# Side-chain choices in a minibinder against a PAS domain-containing protein

The surface this binder covers is largely hydrophobic, formed by the target's N-terminal helix, the loop that follows it, and nearby strands and loops. The target is a PAS domain-containing protein from Methylobacteriaceae, and the sequence here may represent just one domain of it.

Target sequence: MTIVELVQMFAEPLDVAVVVTDIDLERPGPTVLYANPAFARMSGYAVTEMLGSSPRLLQGPGTNRELTRMLARRLQAEGRFHGVLENYRKSGEAYLCEIDVRPILNREGGPAAFIAFEREVVRRRGRPSQSTAGRYRPLDPTTTACPVPLSAAGGVFT

The binder is a helical miniprotein of 76 residues.

Starting design: MLLTREEAKEFLRLYKPNITEEEVEEYADIAAKILDIFDTPELIDLLEEKAKEKEDEEVKEKILKLFKKVKEKLKQ

The two are predicted to dock like this:
Amino acid sequence: MTIVELVQMFAEPLDVAVVVTDIDLERPGPTVLYANPAFARMSGYAVTEMLGSSPRLLQGPGTNRELTRMLARRLQAEGRFHGVLENYRKSGEAYLCEIDVRPILNREGGPAAFIAFEREVVRRRGRPSQSTAGRYRPLDPTTTACPVPLSAAGGVFT
Amino acid sequence: MLLTREEAKEFLRLYKPNITEEEVEEYADIAAKILDIFDTPELIDLLEEKAKEKEDEEVKEKILKLFKKVKEKLKQ
């Protein structure tokens, strides 16, 4: 049984988007090893289109390059990242994606894969929150359960 | 750790009822590590919501009991 098979057992039915990648962050990677149906619905790409591709496919003109560099650095250094990126669906429509990436560790304690929990968010209208995490809310309130609360320490929000 | 190795074995048996004991022994450690990723009560609530959709009432109740124990550990 592989890491992917174990993740699929839990994540396939979830309403939160889940993606698993290998650990090779050099272009054209990382490589998608698993994506659940919620991810396909959010991104507009079929699971079969994402498998073997990279999450970099979702980036586009509005994606903040400083954030994607920080994402790569944090994954290399710690295997973790939590923040909001501007992504692009297959249709070309931009959306804000809250991403919480964590390592799946091998028996030696090093990363064997990365797992990301993702959901679409929108900026709050009106007075900005003092915390950067308070600037966003889930697009679909029924997916308000988040792997990490939006106010979690260490998150990167623009 | 959210689950002990023995609790991870129980989880595997409940989630994959046709799993062999050889597979349970082989996969228990990595299953526990993957389940450690679900480390907030809100994540466990999401798993519980989907577990309530299982057709076998006995399996459903056992899974929900396991997740309740996990949530109690998280509140410490």

Each step edits the working design, meaning the best variant so far, and is compared with it. The structures and binding effects described here, however plausible, are all computed and have not been measured.

Step 1. The edit p.Ile34Trp enlarges a residue in the binder's second helix that rests against target Leu6, Val7 and Phe10. Basically, it pushes predicted binding downward. The variant cannot be placed reliably on the target, so its contacts are unknown. A reasonable guess is that the indole ring is too bulky for the space isoleucine fills. Ile34 stays.

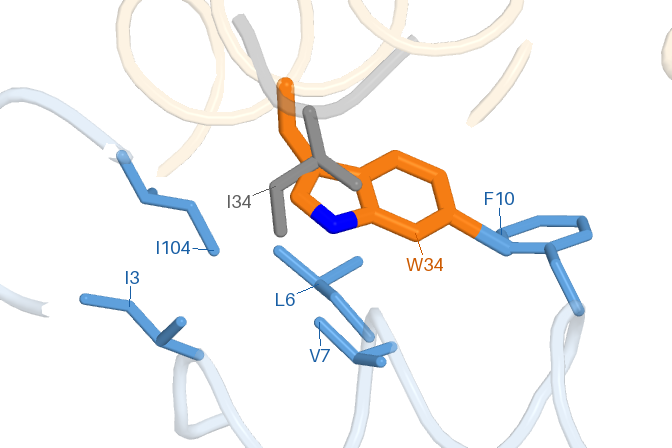
The edit p.Ile34Trp, with the old side chain in gray, the new one in orange, and target Ile3, Leu6, Val7, Phe10 and Ile104 in blue. Throughout, dashed lines are the polar contacts of just the one model drawn; the description keeps to bonds found in a majority of the models.

Step 2. Also in the second helix, p.Tyr27Met replaces a tyrosine that touches target Met1 and hydrogen-bonds to its backbone. With the working design as the baseline, predicted affinity stays about level. Methionine loses the hydrogen bond but touches both Met1 and Leu6 of the target, so added nonpolar contact may offset the loss. Tyr27 is retained.

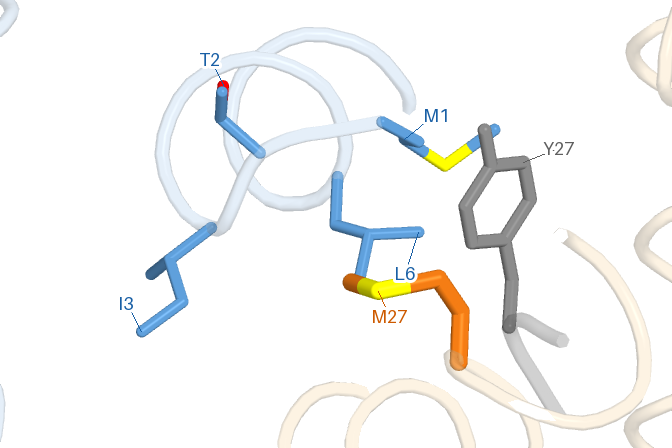
The edit p.Tyr27Met beside target Met1, Thr2, Ile3 and Leu6.

Step 3. In the binder's first helix, p.Tyr15Gln puts a polar amide in place of a ring that lies against target Met9. The predicted verdict is neutral. Glutamine reaches the same methionine, which suggests that this contact does not need an aromatic ring. The working design keeps Tyr15.

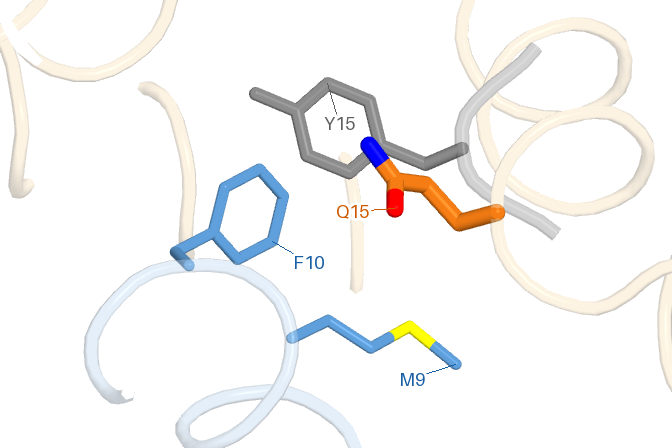
The edit p.Tyr15Gln with target Met9 and Phe10.

Step 4. The edit p.Leu35Phe offers an aromatic ring where a second-helix leucine meets target Phe10. In essence, it moves modelled binding nowhere. The new ring touches that same residue, and pairing two aromatics apparently adds little to what leucine supplies. The edit is set aside.

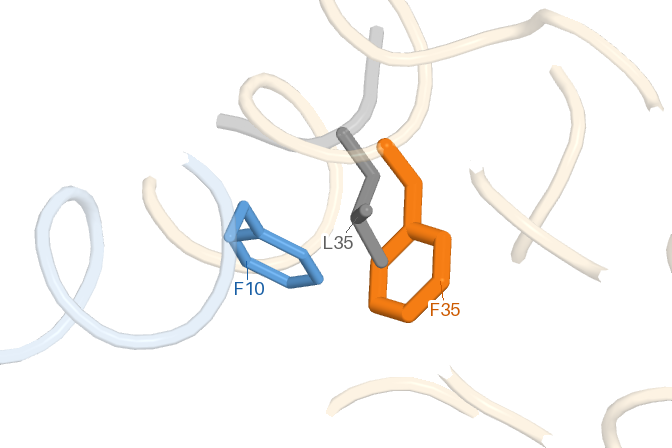
The edit p.Leu35Phe next to target Phe10.

Step 5. With p.Tyr15Leu, the binder's tyrosine against target Met9 becomes a smaller, purely nonpolar residue. Relative to the working design, expected affinity remains at baseline. Leucine preserves the contact, as glutamine does, so the position seems fairly indifferent to polarity. Tyr15 again stays.

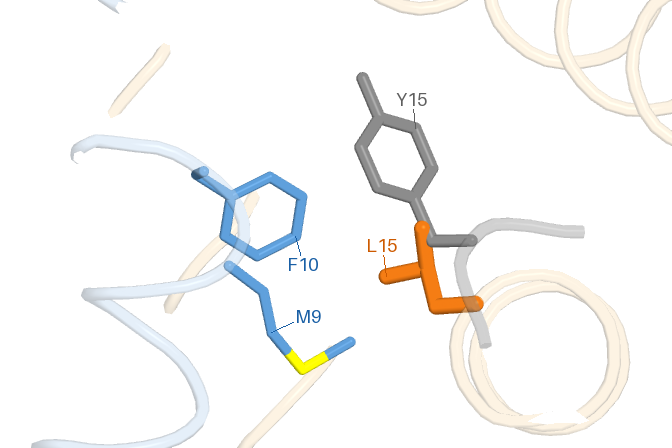
The edit p.Tyr15Leu with target Met9 and Phe10.

Step 6. In the binder's third helix, p.Leu46Trp replaces a leucine that touches target Leu14. The computed verdict is a loss. No dependable bound arrangement emerges, leaving no contacts to interpret, although tryptophan may crowd either the target loop or the binder's own helices. Leu46 is kept.

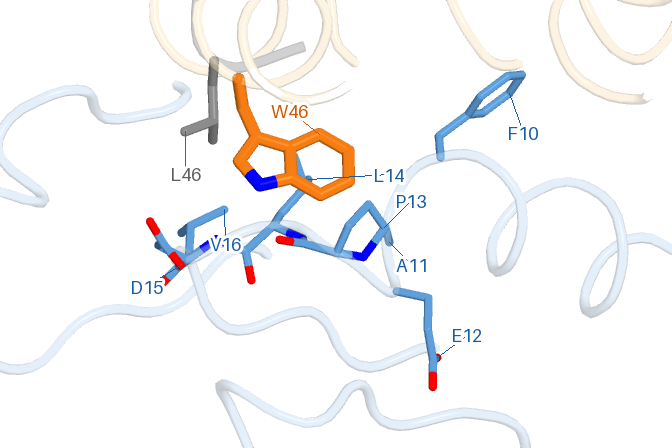
The p.Leu46Trp variant laid onto the earlier design's pose, with target residues Phe10 through Val16.

Step 7. The edit p.Ala31Gln lengthens a second-helix residue that only grazes target Leu6. Basically, predicted binding does not move. Glutamine reaches target Phe10, and binder Leu12 and Lys16 gain contact with target Met9, while binder Leu46 loses target Leu14. These changes may roughly cancel, and Ala31 remains.

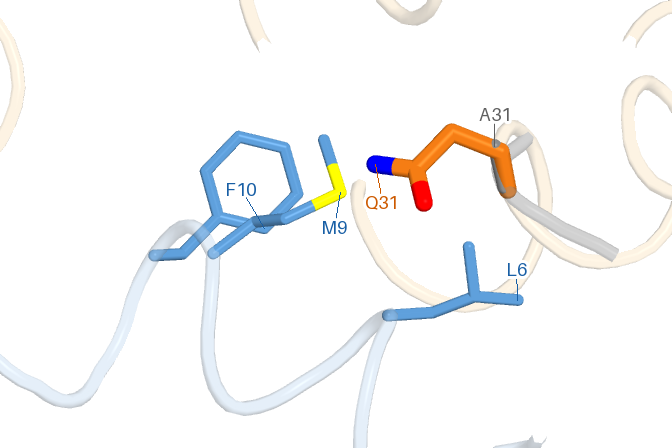
The edit p.Ala31Gln near target Leu6, Met9 and Phe10.

Step 8. In the second helix, p.Lys33Ser shortens a lysine that brushes target Leu105, Asn106 and Arg107. Against the working design, it raises predicted affinity. Serine sits against target Leu105 and hydrogen-bonds to its backbone. Binder Asp29 now touches target Arg107 and binder Ile34 reaches target Ile104, though binder Arg5 also comes near the like charge of that arginine. A short, uncharged side chain probably lets the helix settle closer to the target strand. Ser33 is carried forward.

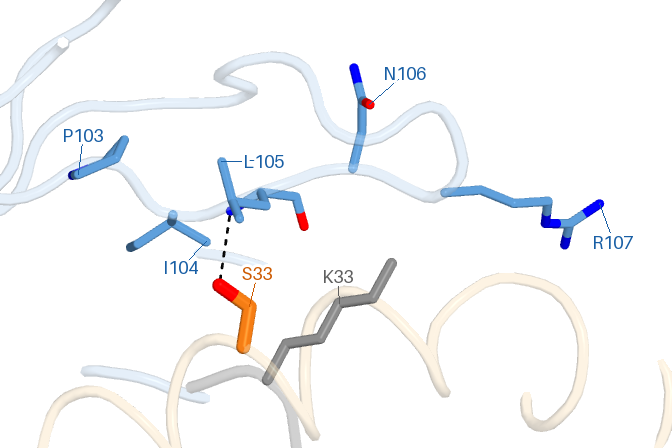
The edit p.Lys33Ser alongside target residues Pro103 through Arg107.

Step 9. The edit p.Leu47Tyr changes a third-helix leucine that leans on target Phe10. The predicted verdict is a gain. Tyrosine keeps that contact and adds a hydrogen bond to the same residue's backbone. The likely advantage is that one side chain now supplies both a nonpolar face and a polar anchor. Tyr47 joins the working design.

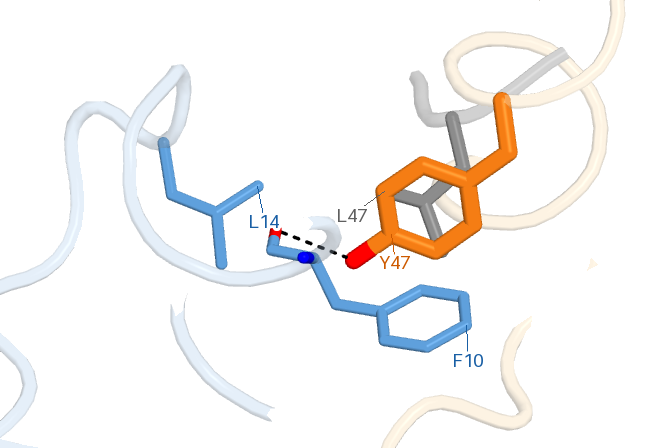
The edit p.Leu47Tyr with target Phe10 and Leu14.

Step 10. The edit p.Phe38Tyr adds a hydroxyl to a second-helix ring surrounded by target Phe10, Ala11, Leu14, Ile115 and Phe117. Put simply, it drives predicted binding far downward. Of those partners, tyrosine keeps only the phenylalanines, although binder Tyr47 picks up target Met9. Burying a hydroxyl without a hydrogen-bond partner is costly, and this probably displaces the ring from its nonpolar pocket. Phe38 stays.

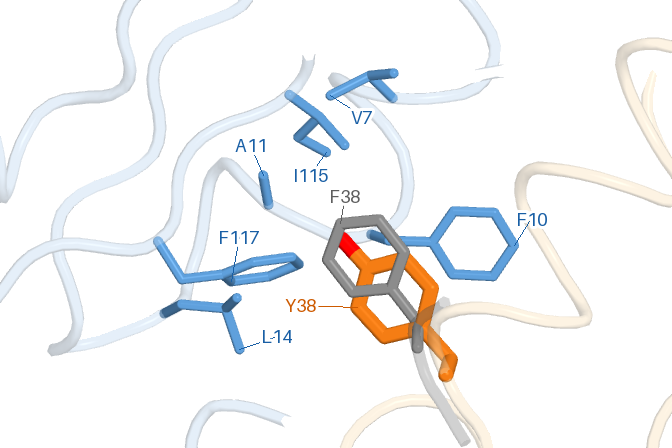
The edit p.Phe38Tyr among target Val7, Phe10, Ala11, Leu14, Ile115 and Phe117.

Step 11. With p.Ser33His, an imidazole ring replaces the small side chain that touches target Leu105 and bonds to its backbone. Compared with the working design, modelled affinity falls. Histidine bonds instead to the backbone of target Pro103 and touches target Ile104 and Leu105. Binder Tyr27 gains target Leu6, but binder Asp29, Ile30 and Ile34 lose target Arg107, Ile3 and Val7, respectively. Like lysine, histidine may be too large to let the helix sit snugly. Ser33 is retained.

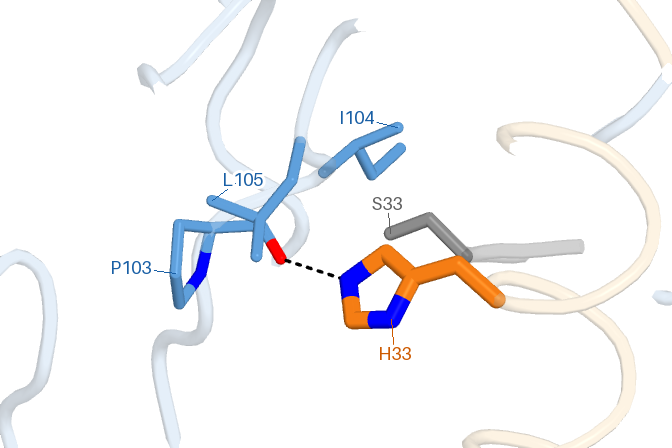
The edit p.Ser33His beside target Pro103, Ile104 and Leu105.

Step 12. The edit p.Tyr15Met puts a flexible thioether chain where the binder's tyrosine meets target Met9. The computed verdict is neutral. Methionine makes the same contact, reinforcing the impression that quite different side chains can do this job. The working design is unchanged.

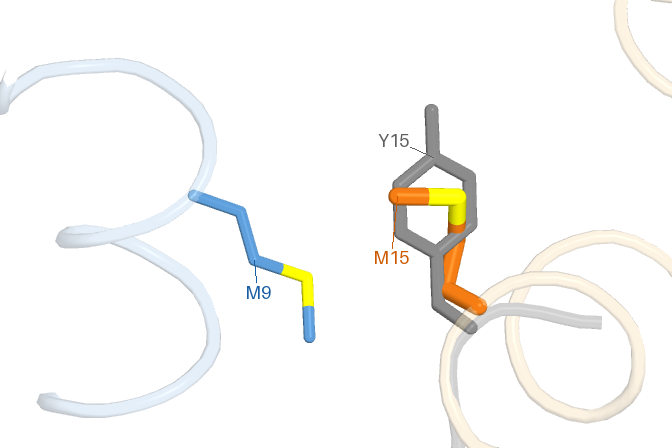
The edit p.Tyr15Met next to target Met9.

Step 13. In the loop after the binder's first helix, p.Lys16Phe replaces a lysine that touches target Met1. Basically, it pushes expected binding upward. Phenylalanine keeps that partner and also lies against target Glu5, Leu6 and Met9. A broad, rigid ring plausibly covers this side of the target helix better than a mobile, charged chain. Phe16 is adopted.

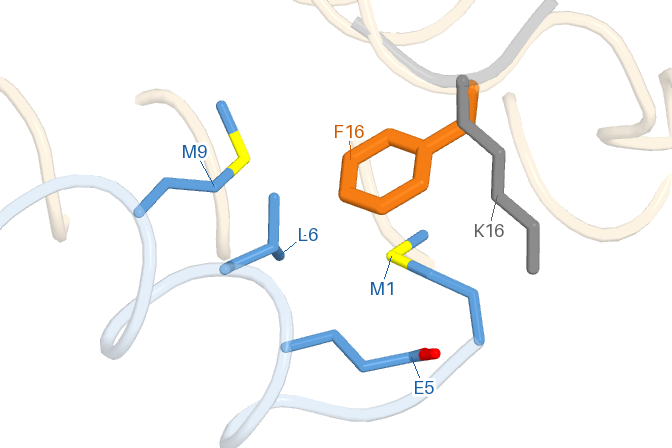
The edit p.Lys16Phe with target Met1, Glu5, Leu6 and Met9.

Step 14. In the binder's fourth helix, p.Phe67Tyr adds a hydroxyl to a residue with no consistent target contact. Taking the working design as the baseline, predicted affinity rises. Tyrosine only skims target Phe10, too little to explain the result. Note that the same chemical change is very costly at binder position 38, so a substitution has to be judged in its surroundings. Tyr67 is carried forward.

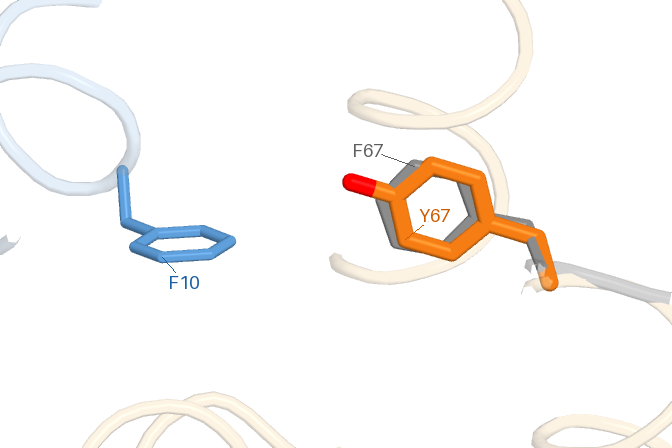
The edit p.Phe67Tyr near target Phe10.

Step 15. Three edits come together: p.Phe16Val, p.Ile30Val and p.Leu35Ser. Beforehand, the loop phenylalanine covers target Met1, Glu5, Leu6 and Met9, while in the second helix the isoleucine touches target Ile3 and the leucine target Phe10. The predicted verdict is a large loss. Binder Val16 keeps only target Leu6, binder Val30 still meets target Ile3, and binder Ser35 has no lasting partner. Binder Phe11 also loses target Met9, and target Met1 loses both its contact with binder Ile19 and its backbone hydrogen bond from binder Glu23. Reduced nonpolar coverage is a likely cause, but no single edit can be blamed. None is kept.

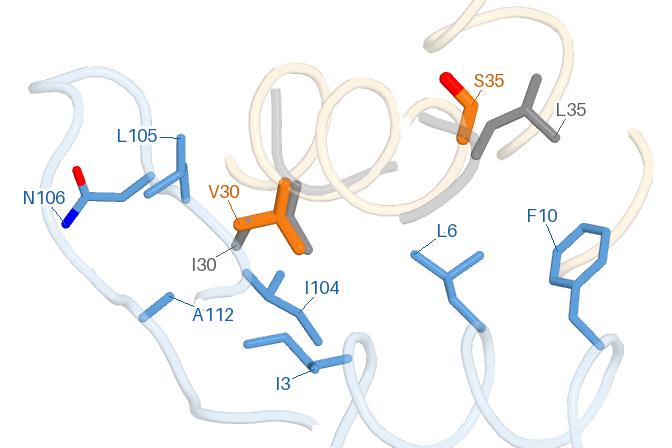
The edits p.Ile30Val and p.Leu35Ser, with target residues including Ile3, Leu6, Phe10 and Ile104.

Step 16. The edit p.Leu35Ile moves the branch point of the binder side chain that rests on target Phe10. Overall, it leaves computed binding about where it is. Isoleucine makes only glancing contact with that ring, and binder Ala31 loses target Leu6. Since leucine, phenylalanine and isoleucine fare alike, exact shape seems unimportant here. Leu35 stays.

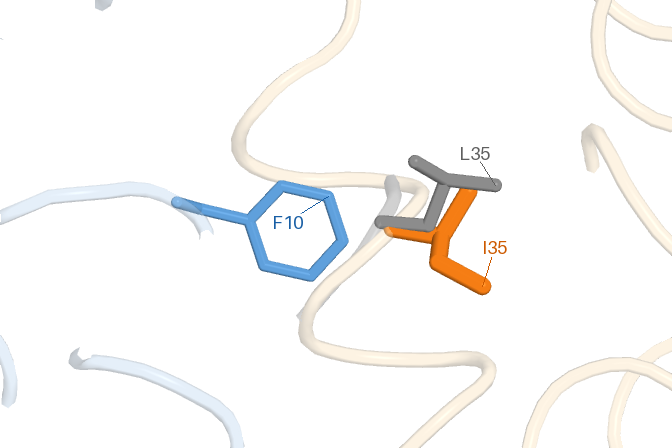
The edit p.Leu35Ile beside target Phe10.

Step 17. In the loop after the binder's second helix, p.Leu43Ile makes the same swap at a residue touching target Leu14, Ala145 and Pro147. Relative to the working design, it lowers predicted affinity. Isoleucine keeps all those partners, while binder Leu46 gains target Pro13 and binder Ala31 loses target Leu6. The contacts do not account for the drop, though branching nearer the backbone may suit this loop poorly. Leu43 is retained.

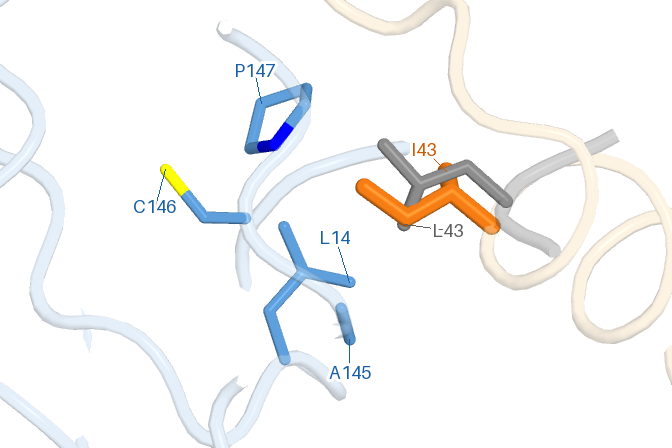
The edit p.Leu43Ile with target Leu14, Ala145, Cys146 and Pro147.

Step 18. This step combines p.Tyr15Gln, p.Asp39Ala and p.Lys68Arg. The first-helix tyrosine touches target Met9. Neither the loop aspartate nor the fourth-helix lysine has a stable target contact in the working design, although the aspartate forms a salt bridge with target Arg102 in the starting design. The modelled verdict is a gain. Binder Gln15 still touches target Met9, and the other two new residues have no steady partners. Binder Phe38 gains target Val7, while binder Ile37 loses target Ile115 and binder Thr40 and Leu43 lose target Pro147. These shifts offer no clear explanation. On its own, p.Tyr15Gln is neutral in step 3, but in a different background, so the credit belongs to the set. All three edits are kept.

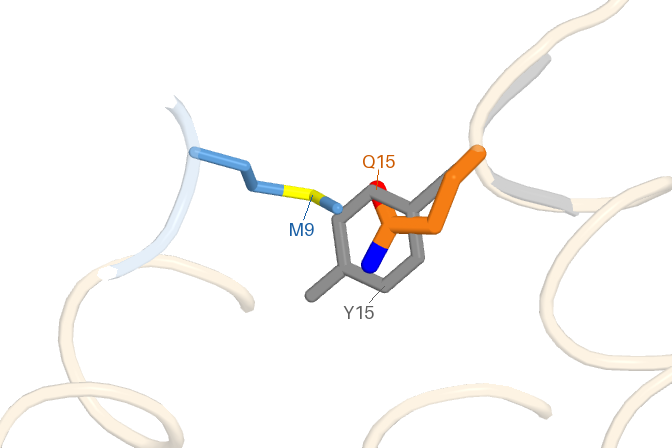
The edit p.Tyr15Gln next to target Met9.

The design from step 18 is the best overall. It carries p.Tyr15Gln, p.Lys16Phe, p.Lys33Ser, p.Asp39Ala, p.Leu47Tyr, p.Phe67Tyr and p.Lys68Arg. Its predicted binding is far better than that of the starting design, and its interface is modelled with confidence.

Final design: MLLTREEAKEFLRLQFPNITEEEVEEYADIAASILDIFATPELIDLYEEKAKEKEDEEVKEKILKLYRKVKEKLKQ

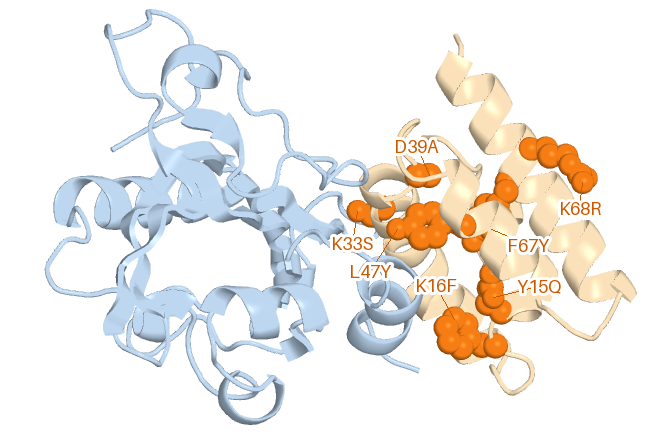
The whole final complex, with the target in pale blue, the binder in pale orange, and side chains that differ from the start as orange spheres.

For this target, the predictions favor a closely fitted nonpolar core on the binder's second helix. Binder Ile34 and Phe38 each bridge the target's helix and strands, together covering target Val7, Phe10, Leu14, Ile104, Ile115 and Phe117, with binder Ile37 alongside. Around this core, the predictions favor a broad hydrophobic ring at binder position 16, spanning target Met1 to Met9, and leucine at binder positions 43 and 46.

The favored hydrogen bonds go to the target's backbone: from a small serine at binder position 33 to target Leu105, and from tyrosine at binder position 47 to target Phe10. Binder Tyr67 is also preferred, as is the combination of binder Gln15, Ala39 and Arg68, for reasons the contacts leave open. There is latitude at binder position 15 and among the hydrophobic residues tried at 35, while 27 accepts methionine and 31 glutamine.

On the binder, the predictions argue against tryptophan at 34 or 46, lysine or histidine at 33, and isoleucine at 43. The heaviest predicted penalties come from adding a hydroxyl to the ring at 38 and from shrinking positions 16, 30 and 35 together.